Designing a minibinder against homoserine dehydrogenase

The target was homoserine dehydrogenase, an enzyme of amino acid biosynthesis, from a Gammaproteobacteria bacterium; the sequence used may represent just one domain. The site comprised several strands and their neighboring loops, including the end of the chain.

Target sequence: MSDIPIMSIEDVETACYLRMNALDQPGVLAEVSEVFAQHNISLEAVLQKEPAEGADKVHLVLLTKKVTESNINAAIAEVESFDEIEGSVARIRLEHLD

Starting binder, 82 residues: DKKIYNLKLEVEENDDDYYYIDIFEIDDDDGNERSILYADFPKEDISLDEAIEIMLEAAKDYLSYKDGYLVEFKLKYKLLNR

Backbone model:
């Protein structure tokens, strides 16, 4: 009987655009970046949006290189546990553009 | 210095718990549509208007980063129902 492997959704690799609402203070970006490093997720770019007038939070944007669904989900869950991160992380999948 | 992208934004909101939003780039010459951004958003956390705003900002950020242009859109909106 032949084996026909089925790729589960957790094995699919995509690049992601991640957006989170982060406390505007020193060290927060470093903490978030360390989570991605610990999960072996390479970052393509980081954007920090200017806060609204008087806001104590900023929108932090990360562009990742290709990562499995399971690995990015684990990293997102850890980031969402930080007190410095408000609410959930928005994860947008960047589809293949070639 | 500027590039105008023809985009289609499709929203699926039939699911009880999530909005699903897809952004397609539309080729000017042949009308082919290619998905470039896809996301799900928990309805309990975010309104549809906020989710769309996030998706459009993401498209601008990503396309500006990828291509190095100031990005403008011609946007087509489509609501997917059953």

The binder's third strand paired with the backbone of target Arg93 and Glu95, while its helix lay across target Tyr17, Leu47 and nearby side chains. All structures and binding effects here were computed, not observed. Each round made swaps in the parent sequence, the best binder up to that point.

1. What S35E, F41L and K76N did to predicted binding was essentially nothing. Binder Glu35 brought a like charge near target Glu95, Leu41 grazed the target as phenylalanine had, and position 76 stayed out of contact. A new salt bridge from binder Asp40 to target Arg93 may have offset the repulsion. The starting binder remained the parent sequence.

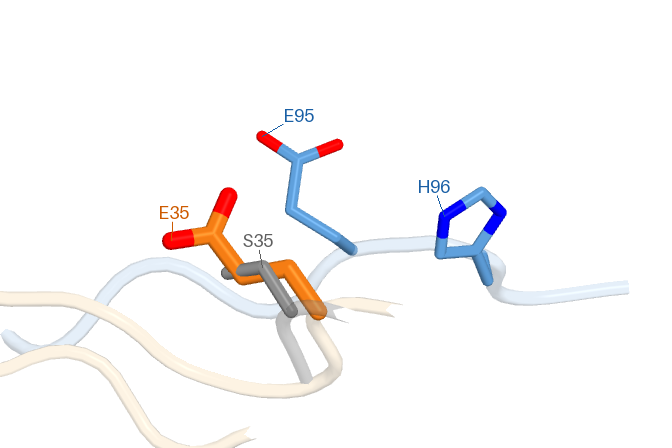
S35E near target Glu95 and His96, with the old side chain gray, the new one orange and target residues blue. Here and below, any dashes link polar atoms that lie close in one sampled model; some don't hold up in repeat predictions, and the text doesn't count them.

2. With D61S, Y62D and Y65K, predicted binding fell steeply, and no reliable complex emerged. Binder Asp61 had hydrogen-bonded to target Tyr17 and formed a salt bridge with Lys49. The binder's Tyr62 had covered target Leu94 and Leu97, and its Tyr65 had met target Glu44, Ala45 and Leu63. Shortening the acid and replacing both rings with charges probably dismantled the helix's binding face.

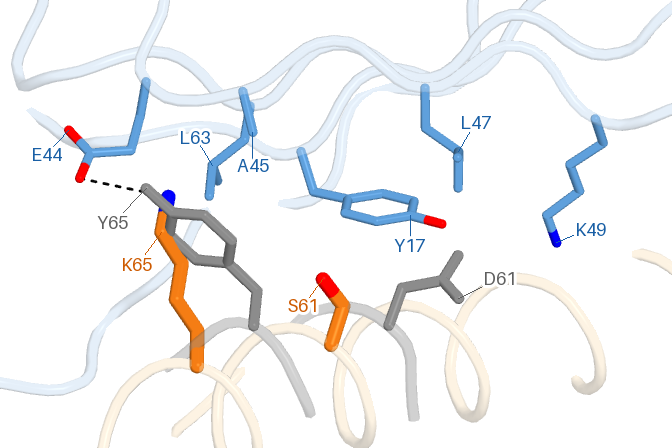
Y65K and D61S beside target Tyr17, Glu44, Leu47 and Lys49.

3. Computationally, the binder carrying D40E, D45E and I54L bound comparably to the parent sequence, which was retained. The longer acids only brushed target Arg93 and Ser88, as before. In the helix, Leu54 touched target Arg19 more lightly than isoleucine had. These conservative swaps changed little chemistry.

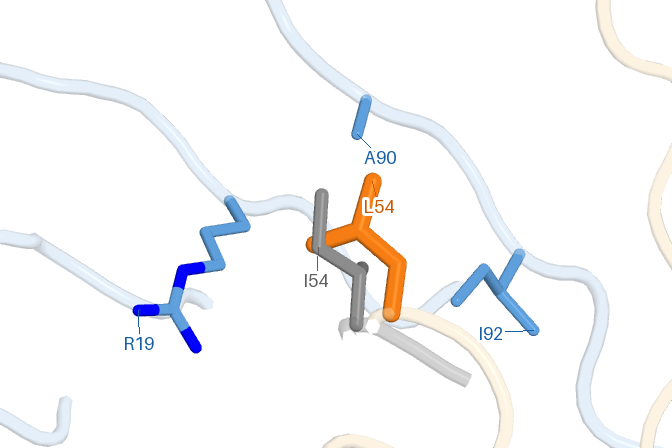
I54L with target Arg19, Ala90 and Ile92.

4. L37I, Y38E and D40E left predicted binding about level and were not kept. Binder Ile37 preserved the hydrophobic contact with target Ile92 and Leu94, and Glu38 preserved the strand pairing, which uses main-chain atoms. Binder Glu40 gained salt bridges to target Arg91 and Arg93, perhaps offset by Glu38 approaching the target's acidic Glu95.

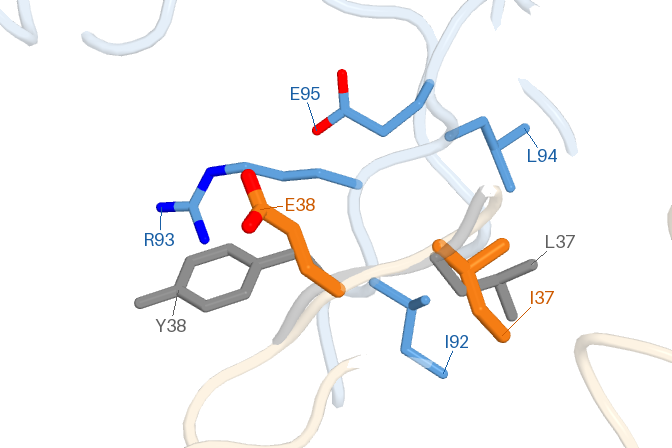
L37I and Y38E against target Ile92, Arg93, Leu94 and Glu95.

5. With R34W, A58M and Y62A, predicted binding dropped sharply, leaving no dependable pose. Binder Arg34 had hydrogen-bonded to the backbone of target His96, and Ala58 had sat against target Tyr17. Methionine may have crowded that spot, while alanine at binder position 62 could hardly cover target Leu94 and Leu97.

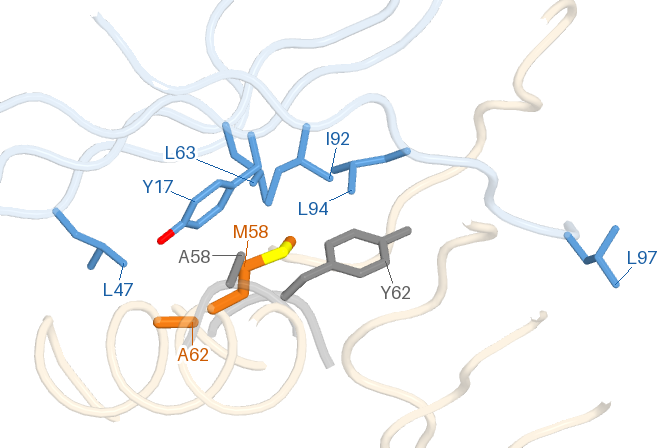
A58M and Y62A among target Tyr17, Leu94 and Leu97.

6. The binder carrying R34D, D40G, E57N and A58Q compared very unfavorably with the parent sequence in the modelling, which could not place it confidently. Binder Glu57 had formed salt bridges with target Arg19 and Lys49, which neutral asparagine cannot do. Position 58 again grew and position 34 again lost its arginine, so blame could not be assigned.

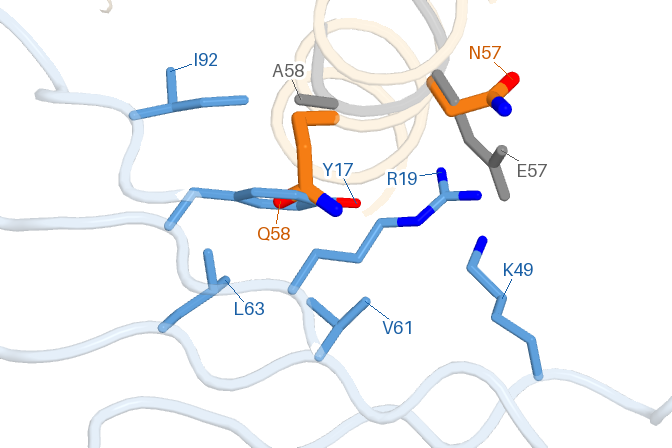
A58Q and E57N, laid onto the earlier pose, near target Tyr17, Arg19 and Lys49.

7. I36L, I46M, I54L and D67L improved predicted binding, and all four entered the parent sequence. Binder Leu36 kept the backbone pairing with target Glu95 but stopped resting on Leu97. The binder's Leu54 now reached target Ile92 as well as Arg19, its Phe41 also settled on Ile92, and its Asp40 paired with target Arg93. Fuller burial of Ile92 may have helped, although I54L had brought no gain in round 3's combination. Binder positions 46 and 67 made no lasting contact.

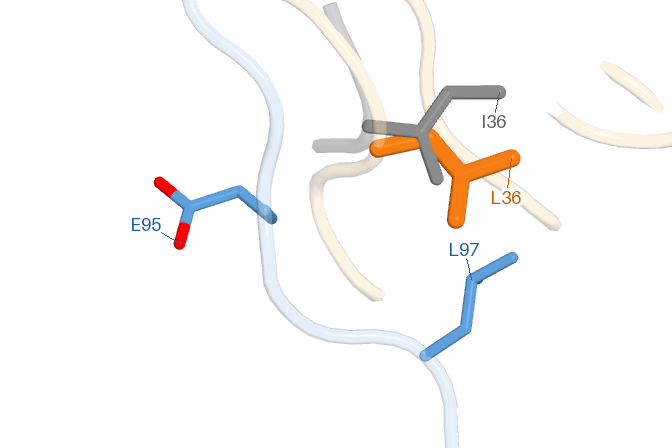
I36L beside target Glu95 and Leu97.

8. With S35E, P42K and Y65H, predicted binding stayed put, as did the parent sequence. Binder His65, another polar ring, hydrogen-bonded to target Glu44 and covered target Ala45 and Leu63 much as tyrosine had. Binder Lys42 made no stable contact, and Glu35 again placed negative charge beside target Glu95.

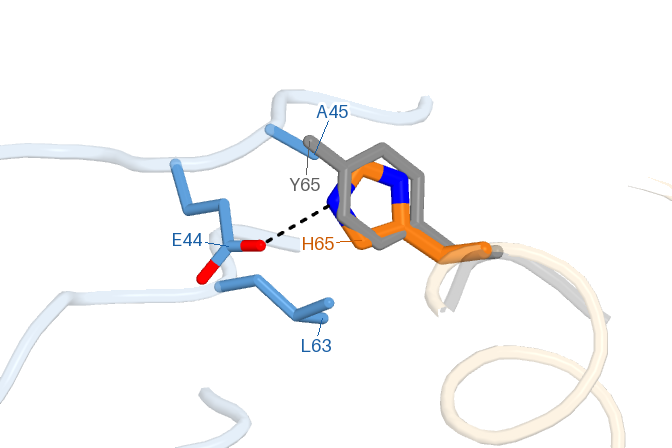
Y65H with target Glu44, Ala45 and Leu63.

9. Computationally, the D1N, L36I, L37A and L56I variant matched the parent sequence without replacing it. Binder Ile36 maintained the strand pairing, while positions 1 and 56 were off the interface. Binder Ala37 gave up most of leucine's contact with target Ile92 and Leu94, suggesting that bulk there was dispensable.

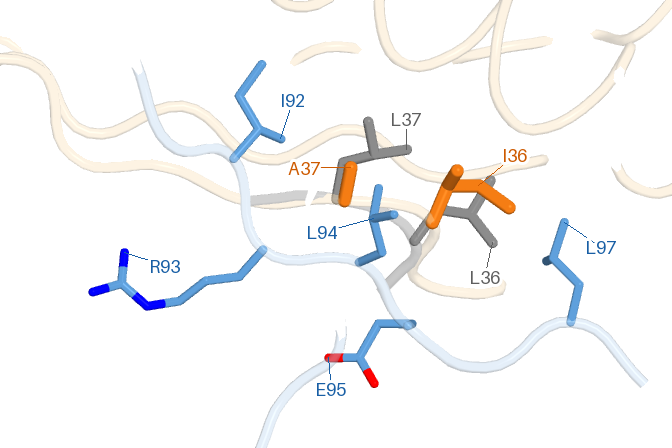
L36I and L37A along target Ile92, Leu94, Glu95 and Leu97.

10. K3Y, I4V, S35Q and A59L did essentially nothing to predicted binding and were set aside. Binder Gln35 gained a backbone hydrogen bond to target His96. The binder's Leu59 reached target Leu97, but its Lys66 let go of that residue, so contacts seemed to be traded. Binder positions 3 and 4 stayed clear.

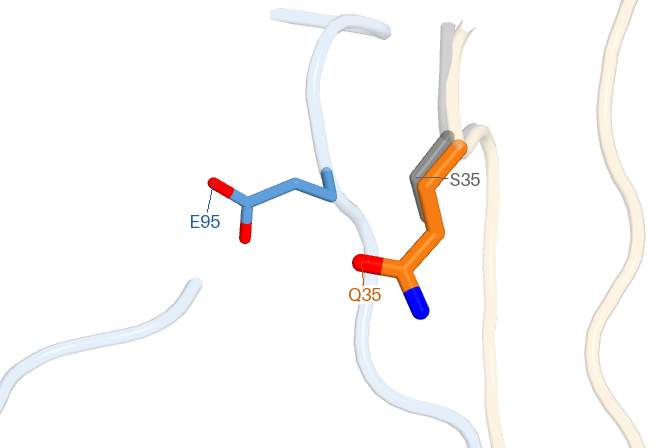
S35Q next to target Glu95.

11. With L36G, D40G and D61S, predicted binding went far down. Binder Gly36 still paired with target Glu95, but Gly40 lost the salt bridge to target Arg93. Binder Ser61 managed only a hydrogen bond to target Lys49, abandoning Tyr17 and Leu47. Both acids had faced positive charges, so their removal probably hurt, and flexible glycines may also have loosened the strand.

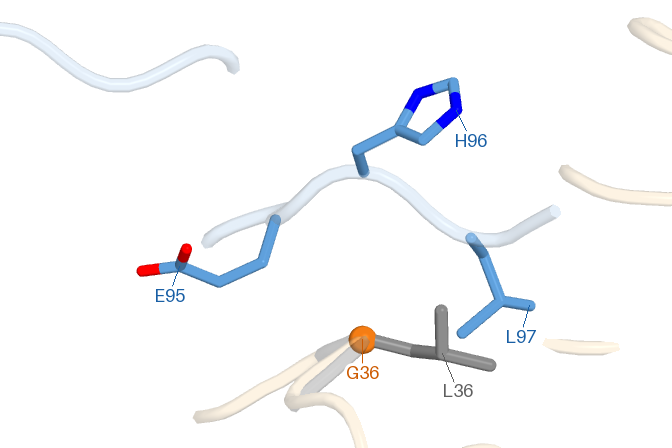
L36G near target Glu95, His96 and Leu97.

12. The binder carrying L36H, D40H, F41G and K66M was computed to bind far less favorably than the parent sequence, in a shifted pose. Binder Tyr38 now paired with target Glu95 instead of Arg93, displacing His36. The binder's His40 and Met66 lost the salt bridges to target Arg93 and Glu44, and its Gly41 no longer covered target Ile92. Losing these anchors may have let the strand slip.

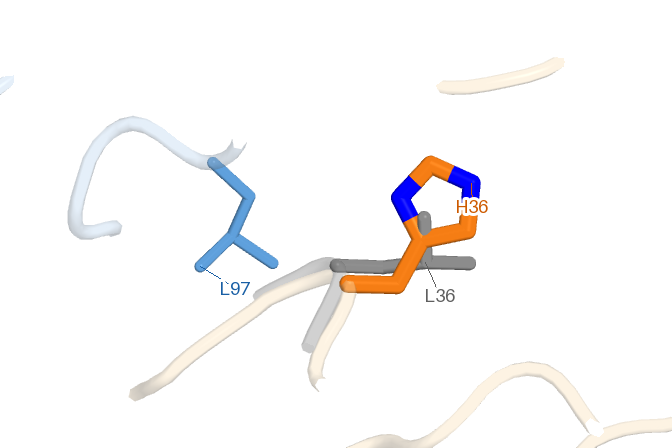
L36H near target Leu97, with the old binder laid onto the new pose.

13. L54M, E57L and A58I greatly reduced predicted binding, and no convincing pose remained. Leucine at binder position 57 could not pair with target Arg19 or Lys49, and branched Ile58 may have collided with target Tyr17. What methionine did to Leu54's former contacts with target Arg19 and Ile92 could not be seen.

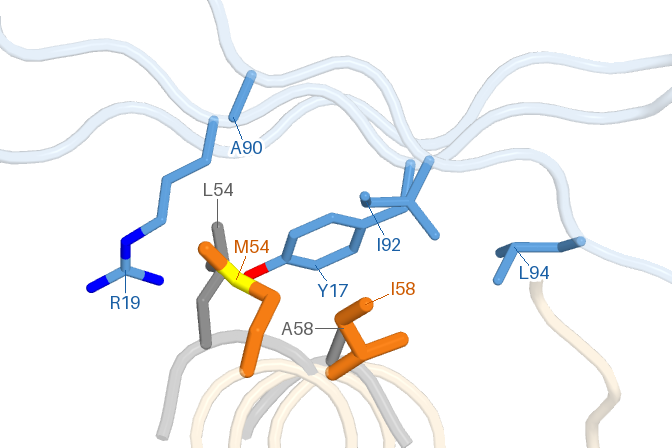
L54M and A58I facing target Tyr17, Arg19 and Ile92.

14. With R34E, Y38F and A39L, predicted binding plunged, and the binder's placement became uncertain. Phenylalanine retained the ring at binder position 38, but leucine may not have fitted where Ala39 had met target Ile92. Binder Arg34 had only skimmed the target's tail, though reversing its charge near target Asp98 could have added repulsion.

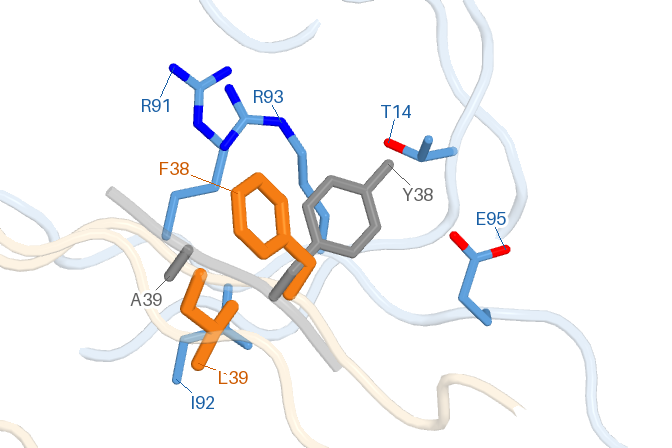
Y38F and A39L, laid onto the earlier pose, near target Arg91, Ile92, Arg93 and Glu95.

15. Computationally, the binder carrying L36K, Y38R and D61Q bound less well than the parent sequence. Strand pairing survived, and binder Arg38 gained a salt bridge to target Glu95 while approaching the like-charged Arg93. Binder Gln61 kept the hydrogen bond to target Tyr17 but lost Lys49 and Leu47, suggesting that the aspartate's charge mattered.

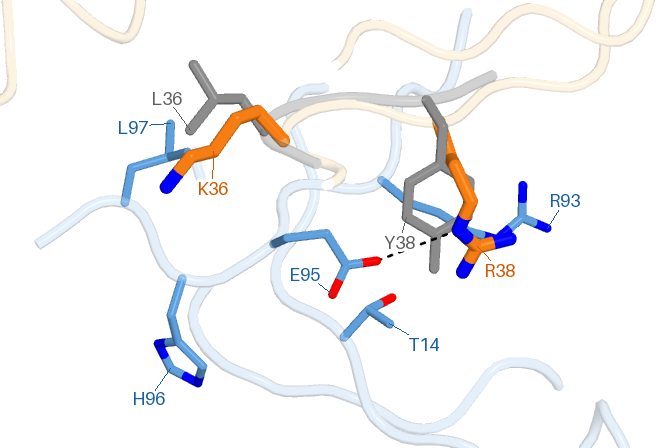
Y38R and L36K near target Arg93, Glu95 and Leu97.

16. S35K, A39Q and M55T reduced predicted binding. Binder Lys35 rested on target Glu95, and Gln39 added hydrogen bonds to target Arg91 and Arg93. However, binder Thr55 largely lost methionine's contact with target Ile92, and the helix loosened at target Arg19 and Leu47. The polar gains apparently did not repay the lost packing.

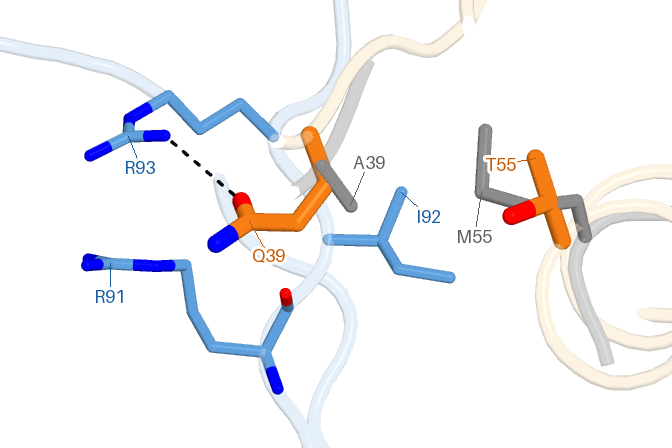
A39Q and M55T around target Arg91, Ile92 and Arg93.

17. With I23V, P42K and Y65H, predicted binding went up, and the swaps were kept. Binder His65 hydrogen-bonded to target Glu44, whose backbone tyrosine had engaged, and stayed on target Leu63. Binder Val23 and Lys42 made no steady contact. Round 8 had tied using S35E instead of I23V, so avoiding the acid or adding the valine may have mattered; the contacts did not settle which.

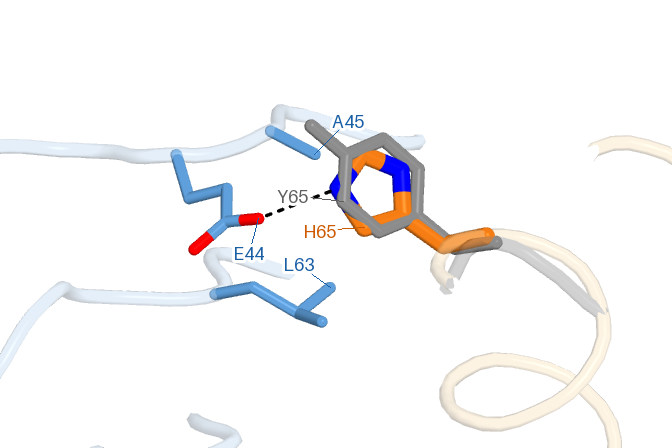
Y65H against target Glu44, Ala45 and Leu63.

The best design overall combined I23V, I36L, P42K, I46M, I54L, Y65H and D67L. It was predicted to bind better than the starting binder, with a confidently modelled interface.

Final sequence: DKKIYNLKLEVEENDDDYYYIDVFEIDDDDGNERSLLYADFKKEDMSLDEAIELMLEAAKDYLSHKLGYLVEFKLKYKLLNR

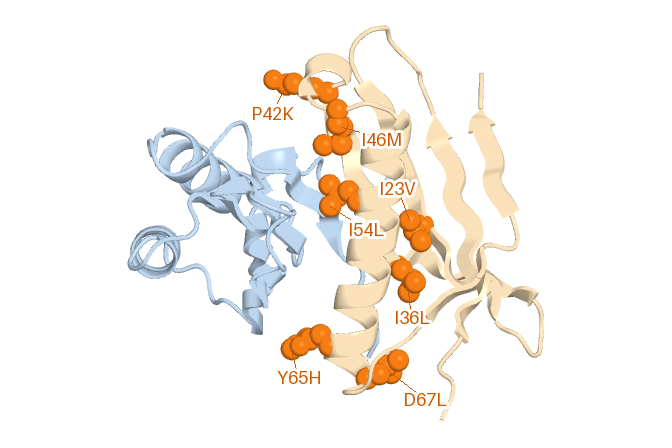
The final complex, with the target pale blue, the binder pale orange and side chains changed from the start as orange spheres.

Since swaps always came in groups, the lessons for single positions remained inferences. Along the binder's strand, the predictions favored backbone pairing from positions 36 and 38 to target Glu95 and Arg93, with an acid at 40 facing Arg93. They favored covering target Ile92 with a small Ala39 and hydrophobic residues at binder positions 41, 54 and 55, while position 37 was more tolerant.

Along the binder's helix, they favored acids at 57 and 61 facing target Lys49, and alanine at 58 against target Tyr17. They also favored binder Tyr62 over target Leu94 and Leu97, and a polar ring at 65 plus Lys66 beside target Glu44. The changes to avoid, by the same predictions, were enlarging binder Ala39 or Ala58, neutralizing those acids, stripping the helix of its rings and putting glycines in the pairing strand. Every variant replacing binder Arg34 also fared badly, though that residue did not feature in the final interface.